The binder covers a strand on the target, a secreted Nocardia repeat protein with a Y-X4-D motif, along with the neighbouring loops. All structures and binding effects described here are computed, and none is measured.

Target: MYRGTAPTGANDVQLGIADNIAVGQYVTAADHALYRFDADTAEPSASHCAADCATKWPPLIVRRDQAVYTAEIDPSLGGFVERADGACQVTIAGWPVYHLATDRRAGDLLGQGVGGVWHAVTPTGGEAGVN

Starting minibinder: SARSVRDFNVFIRARGPNAYSVRLLWTERGERQERAFTVTRAELREVRRQIRRLTARSRFRDPRALIRLLERLRRRRAR

The two are predicted to dock like this:
């Protein structure tokens, strides 16, 4: 993960952040919320959301020739984990991160608190809206 | 006020070395509203400070204070 802005015309990932009253700060990609899953692990990074889970919660995937950029998140917290299917998933503070397929528009946060085990991820890898 | 603001979100994303997009989204009377600004890194620090103040006072649900700051910053730049 690199500090700064993705190059113009490249298909790299640019992370951002959002703020709202309900949960405070959370990390976005393309202005859509990123979530973490309690069944995953951070040390070591491991995803336990596959198949139908990953259809509902699409992992944030990057190709080997793509980079991830951020201006607002400590780049040293960024990482990657190889999924069982070989895809490379972005991690924040070791936690694999996901979108929610039903978050249609910027500002949607429909995954917050789902099952008690899904939360929007904070810029430091924590759970948004918890404490 | 008779108007009700809901679902207020502020999105911040780098657009260049000294350019940040600040995008405000909310719903008012069932209609989505959006305001967008570009700020420098120094101005972003002022925006962040205002968000912290509003949050601490439980007033980060109304876009107007932040819009006033952003418009003031834009005017200061334009001369």
């Amino acid at each position: 993960m690199y500090r700064g802005t993705a190059p113009t015309g490249a298909n790299d990932v640019q992370l951002g952040i959002a703020d709202n009253i309900a949960v405070g700060q959370y990390v976005t990609a393309a202005d859509h919320a990123l979530y973490r899953f309690d069944a995953d692990t951070a040390e070591p990074s491991a995803s336990h959301c596959a198949a139908d889970c990953a259809t509902k919660w699409p992992p944030l995937i990057v190709r080997r020739d793509q980079a991830v950029y951020t201006a607002e998140i400590d780049p040293s917290l960024g990482g990657f984990v190889e999924r069982a299917d070989g895809a490379c998933q972005v991690t924040i503070a070791g936690w694999p991160v996901y979108h929610l397929a039903t978050d249609r528009r910027a500002g949607d946060l429909l995954g917050q608190g789902v099952g008690g085990v899904w939360h929007a991820v904070t810029p430091t890898g924590g759970e948004a809206g918890v404490n | 006020s008779a108007r009700s603001v809901r679902d207020f979100n502020v999105f911040i994303r780098a657009r260049g070395p000294n350019a940040y997009s600040v995008r405000l989204l909310w719903t008012e009377r069932g209609e989505r509203q959006e305001r967008a600004f570009t700020v420098t890194r120094a101005e972003l620090r002022e925006v962040r400070r205002q968000i912290r103040r509003l949050t601490a006072r439980s007033r980060f649900r109304d876009p107007r204070a932040l819009i006033r700051l952003l418009e003031r910053l834009r005017r200061r730049r334009a001369r």

The covered strand runs from target Gly16 to Asn20, with Ile21, Tyr26, Asp31 and the Arg105–Gly107 loop nearby. Below, changed residues always belong to the binder and their contact partners to the target. The starting design is the first running best.

## Candidate 1

The changes are p.Asn9Asp and p.Ile12Leu. Asn9 hydrogen-bonds to Asn20 and Tyr26, while Ile12 pairs backbones with Ile17. The variant's predicted grip is far looser than before. No reliable pose emerges. Losing the amide's hydrogen-bond donor may matter, but neither change is isolated.

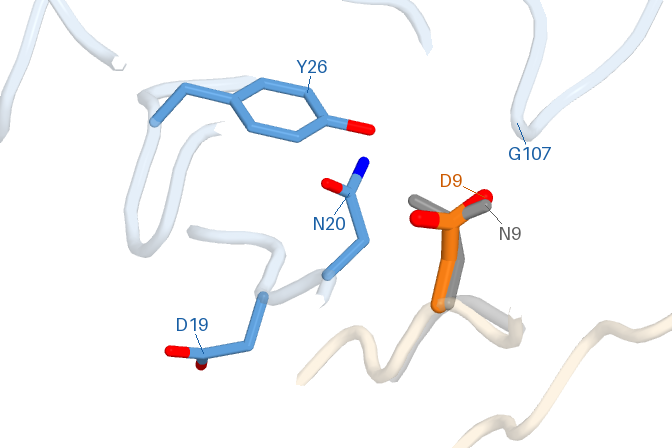
The p.Asn9Asp variant laid onto the earlier pose, with the old side chain gray, the new orange, and target Asp19, Asn20, Tyr26 and Gly107 blue. In every panel, a dashed line is a polar contact in that particular model; the discussion ignores those that don't recur across predictions.

## Candidate 2

In the helix, p.Thr55Ser replaces a residue with no steady target contact. It greatly weakens predicted binding. The binder's placement becomes uncertain, which the contacts do not explain.

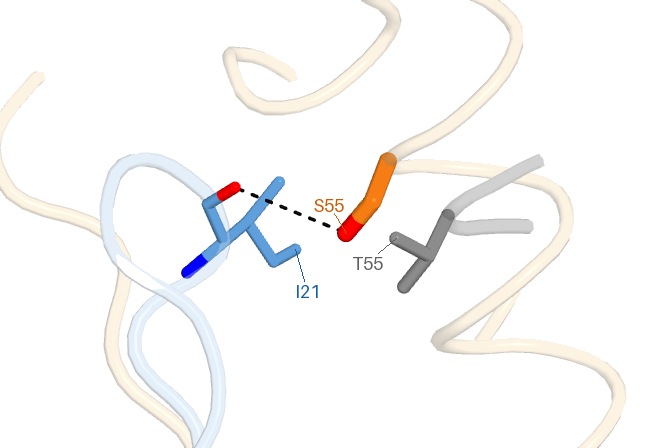
p.Thr55Ser beside target Ile21.

## Candidate 3

Arg32, replaced by p.Arg32Trp, lies against Arg105 despite their like charges and hydrogen-bonds to the Ala106 backbone. Predicted affinity falls sharply. No dependable pose remains; perhaps tryptophan cannot reproduce arginine's flexible reach.

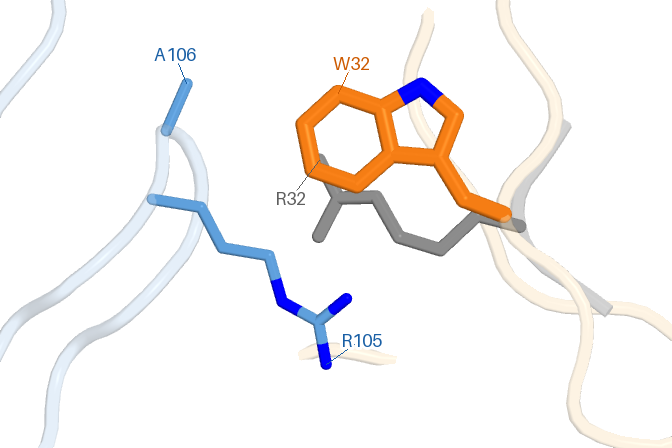
p.Arg32Trp near target Arg105 and Ala106.

## Candidate 4

The binder is altered by p.Val10Met, where valine pairs backbones with Asp19. Its modelled grip is greatly loosened. The complex cannot be placed with confidence, possibly because methionine favors a strand less than valine does.

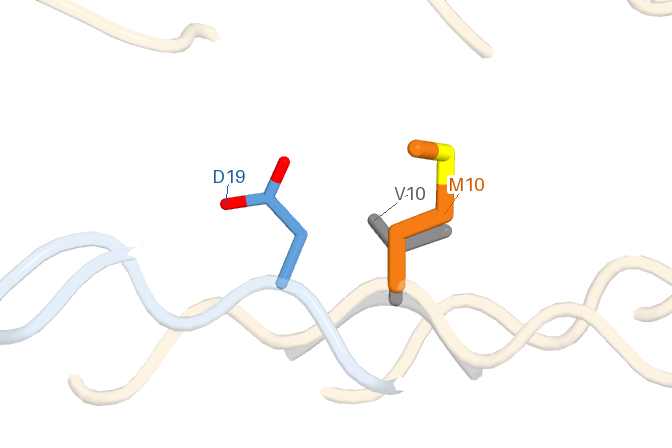
p.Val10Met beside target Asp19.

## Candidate 5

The loop residue replaced by p.Asp7Asn has no steady partner. The variant's predicted grip is far tighter, and it becomes the running best. Asn7 hydrogen-bonds to Asn20 and the Gly107 backbone. Binder Phe8 gains a backbone hydrogen bond to Asn20, and binder Ile51 settles against Asp19. The neutral amide probably helps by donating hydrogen bonds, which aspartate cannot.

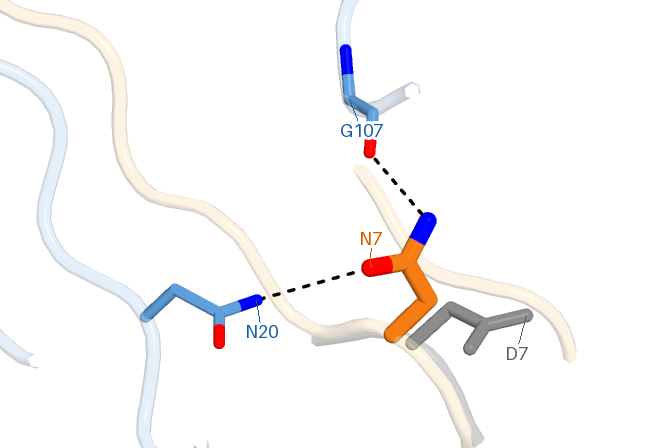
p.Asp7Asn with target Asn20 and Gly107.

## Candidate 6

Next comes p.Phe8Met, where the backbone bonds to Asn20. It greatly weakens computed binding. Met8 only grazes Asp19, Asn20 and Ile21, and binder Asn7 loses Gly107. The ring may help hold this loop in shape.

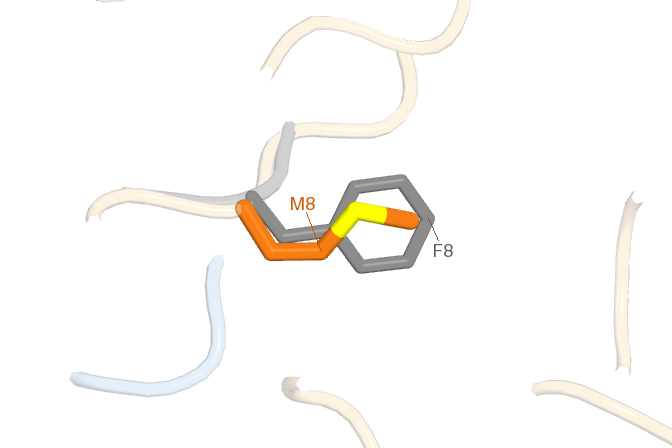
p.Phe8Met, with no target residue near enough to draw.

## Candidate 7

The change p.Ile51Val shortens a helix side chain resting on Asp19. Predicted affinity falls steeply. Valine still touches Asp19, so the contacts leave the loss unexplained.

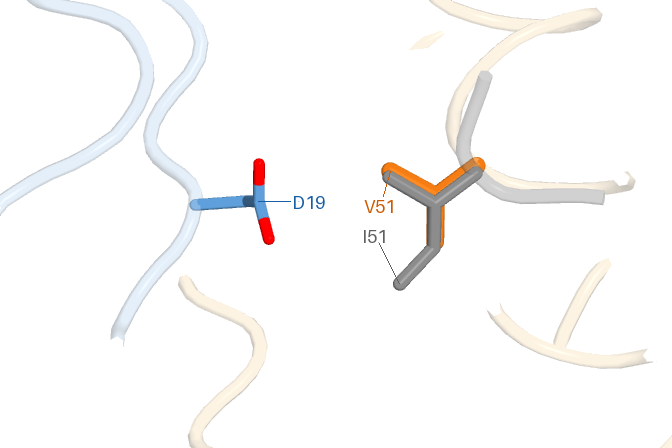
p.Ile51Val beside target Asp19.

## Candidate 8

The binder is altered by p.Phe11Ile, p.Thr55Ser and p.Arg61Ala. Phe11 lies against Ala18, Thr28, Asp31 and Ala106; Thr55 has no steady partner; Arg61 brushes Ile21. The modelled grip is tightened, and all three changes carry forward.

Ile11 keeps those partners except Thr28, Ser55 stays free, and Ala61 nestles against Ile21. Binder Phe8 trades its Asn20 bond for backbone pairing with Ile21, and binder Asn9 gains a bond to the Gly107 backbone. The strand may seat better, though no single change earns the credit. Ser55, costly alone in the starting design, is tolerated in this setting.

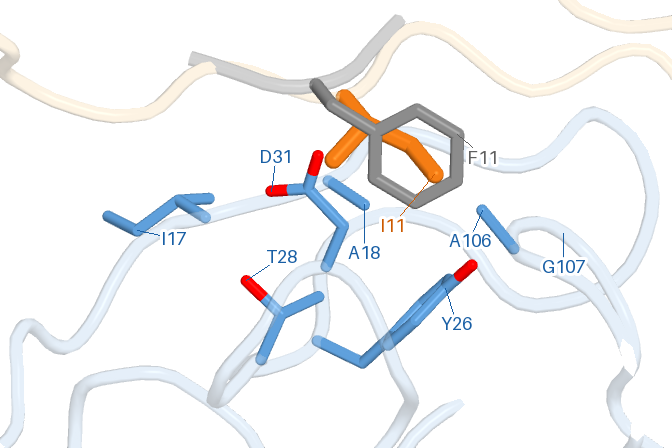
p.Phe11Ile among target Ala18, Thr28, Asp31 and Ala106.

## Candidate 9

This candidate combines p.Asn7Tyr, p.Leu25Lys and p.Arg32Lys. Asn7 bonds to Asn20 and Gly107, Leu25 touches Ala106, and Arg32 meets Arg105 and Ala106. The predicted grip is far looser, with no trustworthy pose. Losing the amide or adding charge beside Ala106 could each contribute.

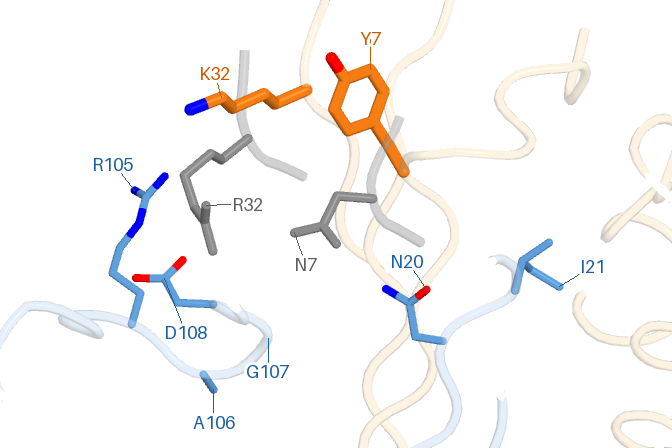
p.Arg32Lys and p.Asn7Tyr near target Asn20, Arg105, Ala106 and Gly107.

## Candidate 10

Here p.Arg13Lys, p.Ile51Val and p.Phe60Met come together. Arg13 touches Gln14 and forms a salt bridge with Asp31, Ile51 rests on Asp19, and Phe60 covers Asp19 through Ile21. The trio greatly weakens predicted binding. Lys13 keeps the bridge and Val51 its contact, but Met60 disengages. Binder Arg48 loses its bridge to Asp19, and binder Ile11 leaves Asp31. Thinner packing around Asp19 is a plausible cause, since Val51 was already costly alone.

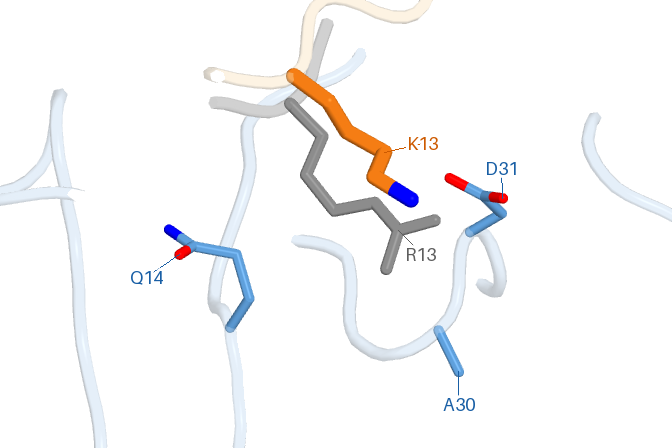
p.Arg13Lys near target Gln14, Ala30 and Asp31.

## Candidate 11

The changes p.Ile12Leu and p.Arg13Ser replace the residues paired with Ile17 and bridged to Asp31. Predicted affinity stays about level, and the running best stands. Leu12 keeps the pairing and adds packing on Ile17, while Ser13 hydrogen-bonds to Asp31. Binder Gly16 loses its backbone bond to Thr5. The salt bridge appears dispensable, and suspicion in candidate 1 shifts toward Asp9.

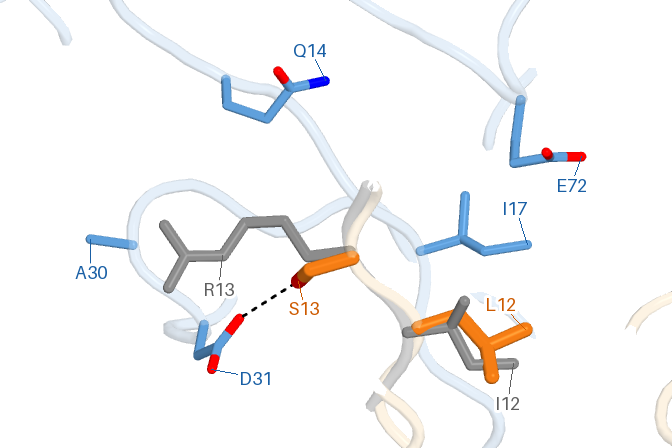
p.Ile12Leu and p.Arg13Ser near target Gln14, Ile17 and Asp31.

## Candidate 12

The binder is altered by p.Asn9Phe, removing an amide bonded to Asn20, Tyr26 and Gly107. Its computed grip is greatly loosened. No convincing pose is found, probably because a bulky nonpolar ring cannot satisfy these polar partners.

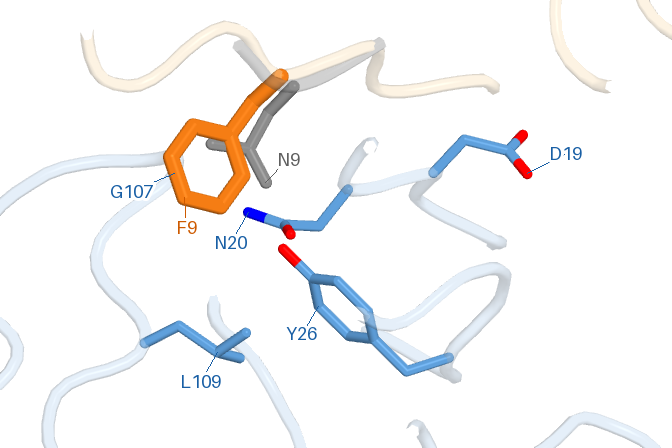
p.Asn9Phe among target Asn20, Tyr26 and Gly107.

## Candidate 13

With p.Phe8Leu comes p.Arg15Ile. Phe8 pairs backbones with Ile21, and Arg15 skims Thr5 and Asp31. The predicted grip is looser than before. Leu8 keeps the pairing and Ile15 grazes only Thr5, but binder Asn7 loses Gly107. That echoes candidate 6, suggesting the ring helps position its neighbour.

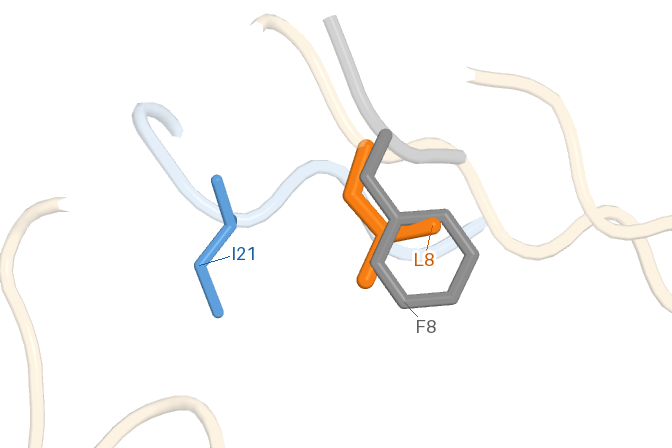
p.Phe8Leu beside target Ile21.

## Candidate 14

The changes p.Val10Ala and p.Ile11Ser shrink two strand residues, the first paired with Asp19 and the second touching Ala18, Asp31 and Ala106. They greatly weaken modelled binding. Ala10 stays paired, but Ser11 reaches only Ala18. Binder Asn7 loses both hydrogen bonds, and binder Asn9 its bond to Asn20. Removing two branched side chains likely loosens the strand.

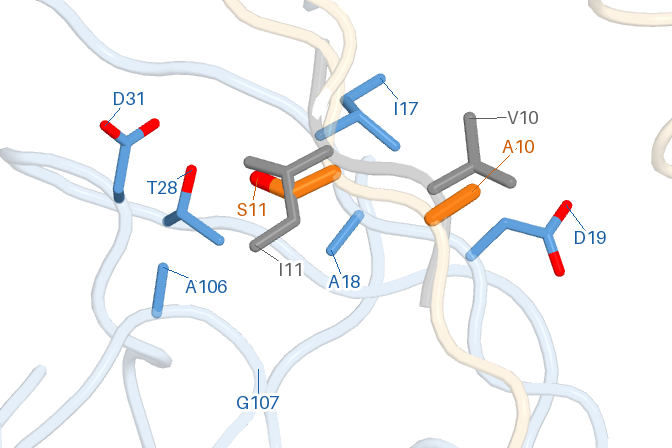
p.Ile11Ser and p.Val10Ala near target Ala18, Asp19, Asp31 and Ala106.

## Candidate 15

Here p.Val10Lys joins p.Ala14Tyr. Val10 pairs with Asp19, and Ala14 touches Thr5. Predicted affinity falls sharply. Lys10 adds a salt bridge to Asp19, while Tyr14 touches Thr5 and Ala6 and bonds through its backbone to Gln14. However, binder Arg48 and Phe60 lose Asp19, and binder Gly16 loses Thr5. The new contacts may simply displace better ones.

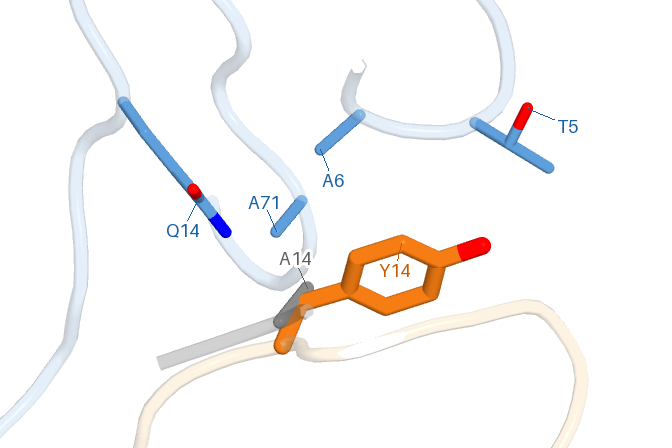
p.Ala14Tyr near target Thr5, Ala6 and Gln14.

## Candidate 16

The binder is altered by p.Phe8Lys and p.Val10Ile, at residues pairing backbones with Ile21 and Asp19. Its predicted grip is greatly loosened. Both new residues stay paired and add packing, yet binder Ala61 leaves Ile21 and binder Asn7 loses Gly107. That bond has broken with every replacement of Phe8, again suggesting a supporting role for the ring.

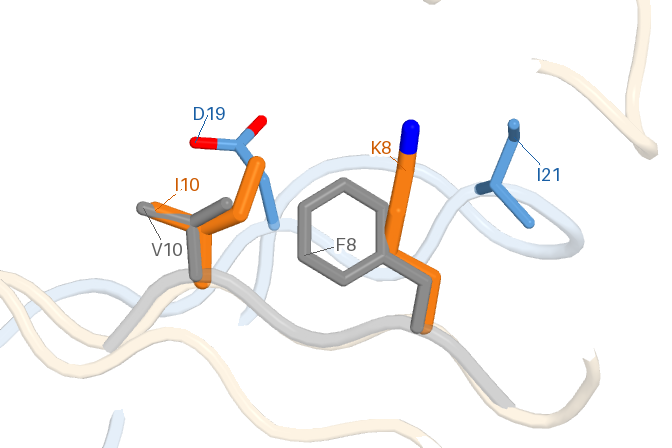
p.Phe8Lys and p.Val10Ile beside target Asp19 and Ile21.

## Candidate 17

The changes are p.Ile12Thr and p.Arg13Asp. Ile12 pairs with Ile17, and Arg13 touches Gln14 and bridges to Asp31. The predicted grip is tighter, giving a new running best with both changes.

Thr12 stays paired, while Asp13 sits near the like-charged Asp31. Binder Ser55 gains a hydrogen bond to the Ile21 backbone, though binder Gly16 loses Thr5 and binder Phe60 leaves Asp19 and Asn20. A small shift in seating may outweigh the repulsion, but the contacts do not clearly explain the gain.

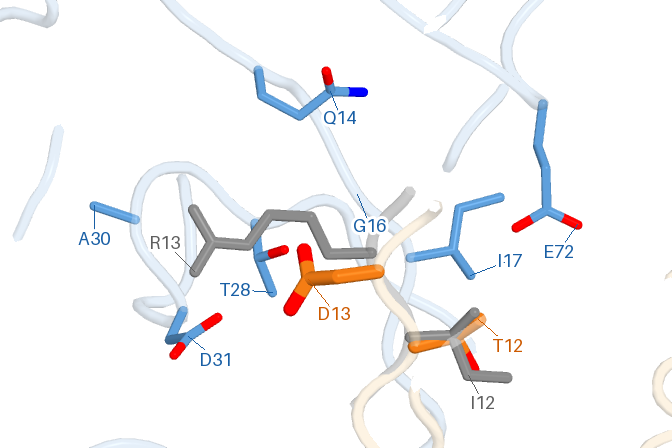
p.Arg13Asp and p.Ile12Thr near target Gln14, Ile17 and Asp31.

## Candidate 18

This candidate combines p.Asn9Leu, p.Val10Ala and p.Ala61Ser. Asn9 bonds to Asn20, Tyr26 and Gly107, Val10 pairs with Asp19, and Ala61 touches Ile21. Together they greatly weaken predicted binding. Leu9 packs without hydrogen-bonding, Ala10 stays paired, and Ser61 disengages. Binder Leu54 reaches Ile21, but binder Asn7 loses both bonds and binder Ile11 leaves Ala18. The broken polar network is a likely contributor.

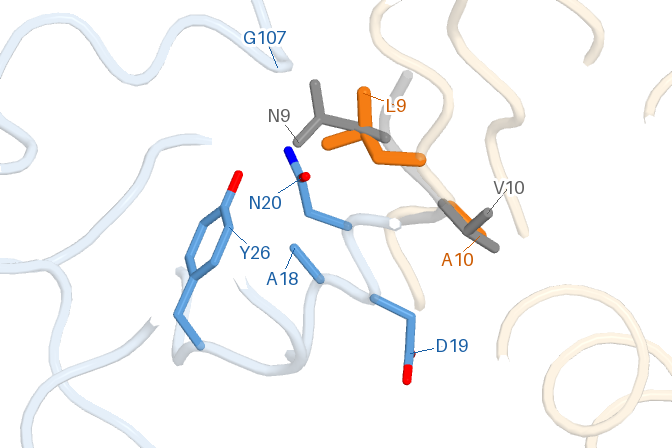
p.Asn9Leu and p.Val10Ala near target Asp19, Asn20, Tyr26 and Gly107.

## What the target wants

Candidate 17 is the overall best, with a confidently modelled interface and far stronger predicted binding than the start. It carries p.Asp7Asn, p.Phe11Ile, p.Ile12Thr, p.Arg13Asp, p.Thr55Ser and p.Arg61Ala.

Final design: SARSVRNFNVITDARGPNAYSVRLLWTERGERQERAFTVTRAELREVRRQIRRLSARSRFADPRALIRLLERLRRRRAR

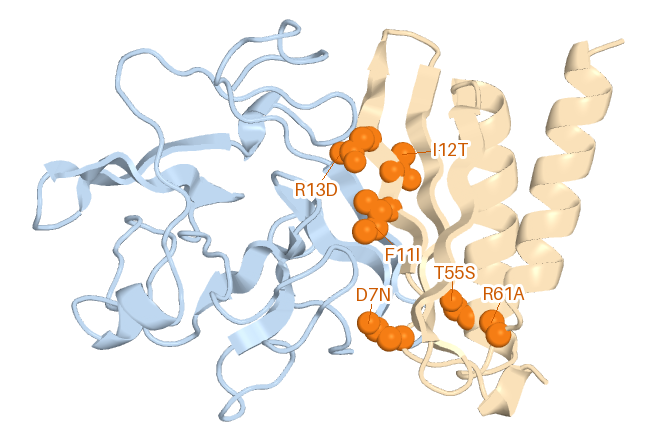
The final complex, with the target pale blue, the binder pale orange, and side chains that differ from the start as orange spheres.

The predictions favor a binder that pairs its backbone at positions 8, 10 and 12 with target Ile21, Asp19 and Ile17. Binder Asn7 and Asn9 supply neutral amides for target Asn20 and Gly107, with Asn9 also reaching Tyr26. Binder position 8 prefers phenylalanine, 10 valine, and 11 a hydrophobic side chain against target Ala18 and Ala106. Positions 12 and 13 are more permissive.

Around this strand, the predictions favor keeping binder Arg32 at target Ala106, binder Arg48 and Ile51 at target Asp19, and the small binder Ser55 and Ala61 at target Ile21. They discourage acidic or bulky replacements for the two asparagines, trimming the packing at binder position 51, and adding contacts that displace the existing network.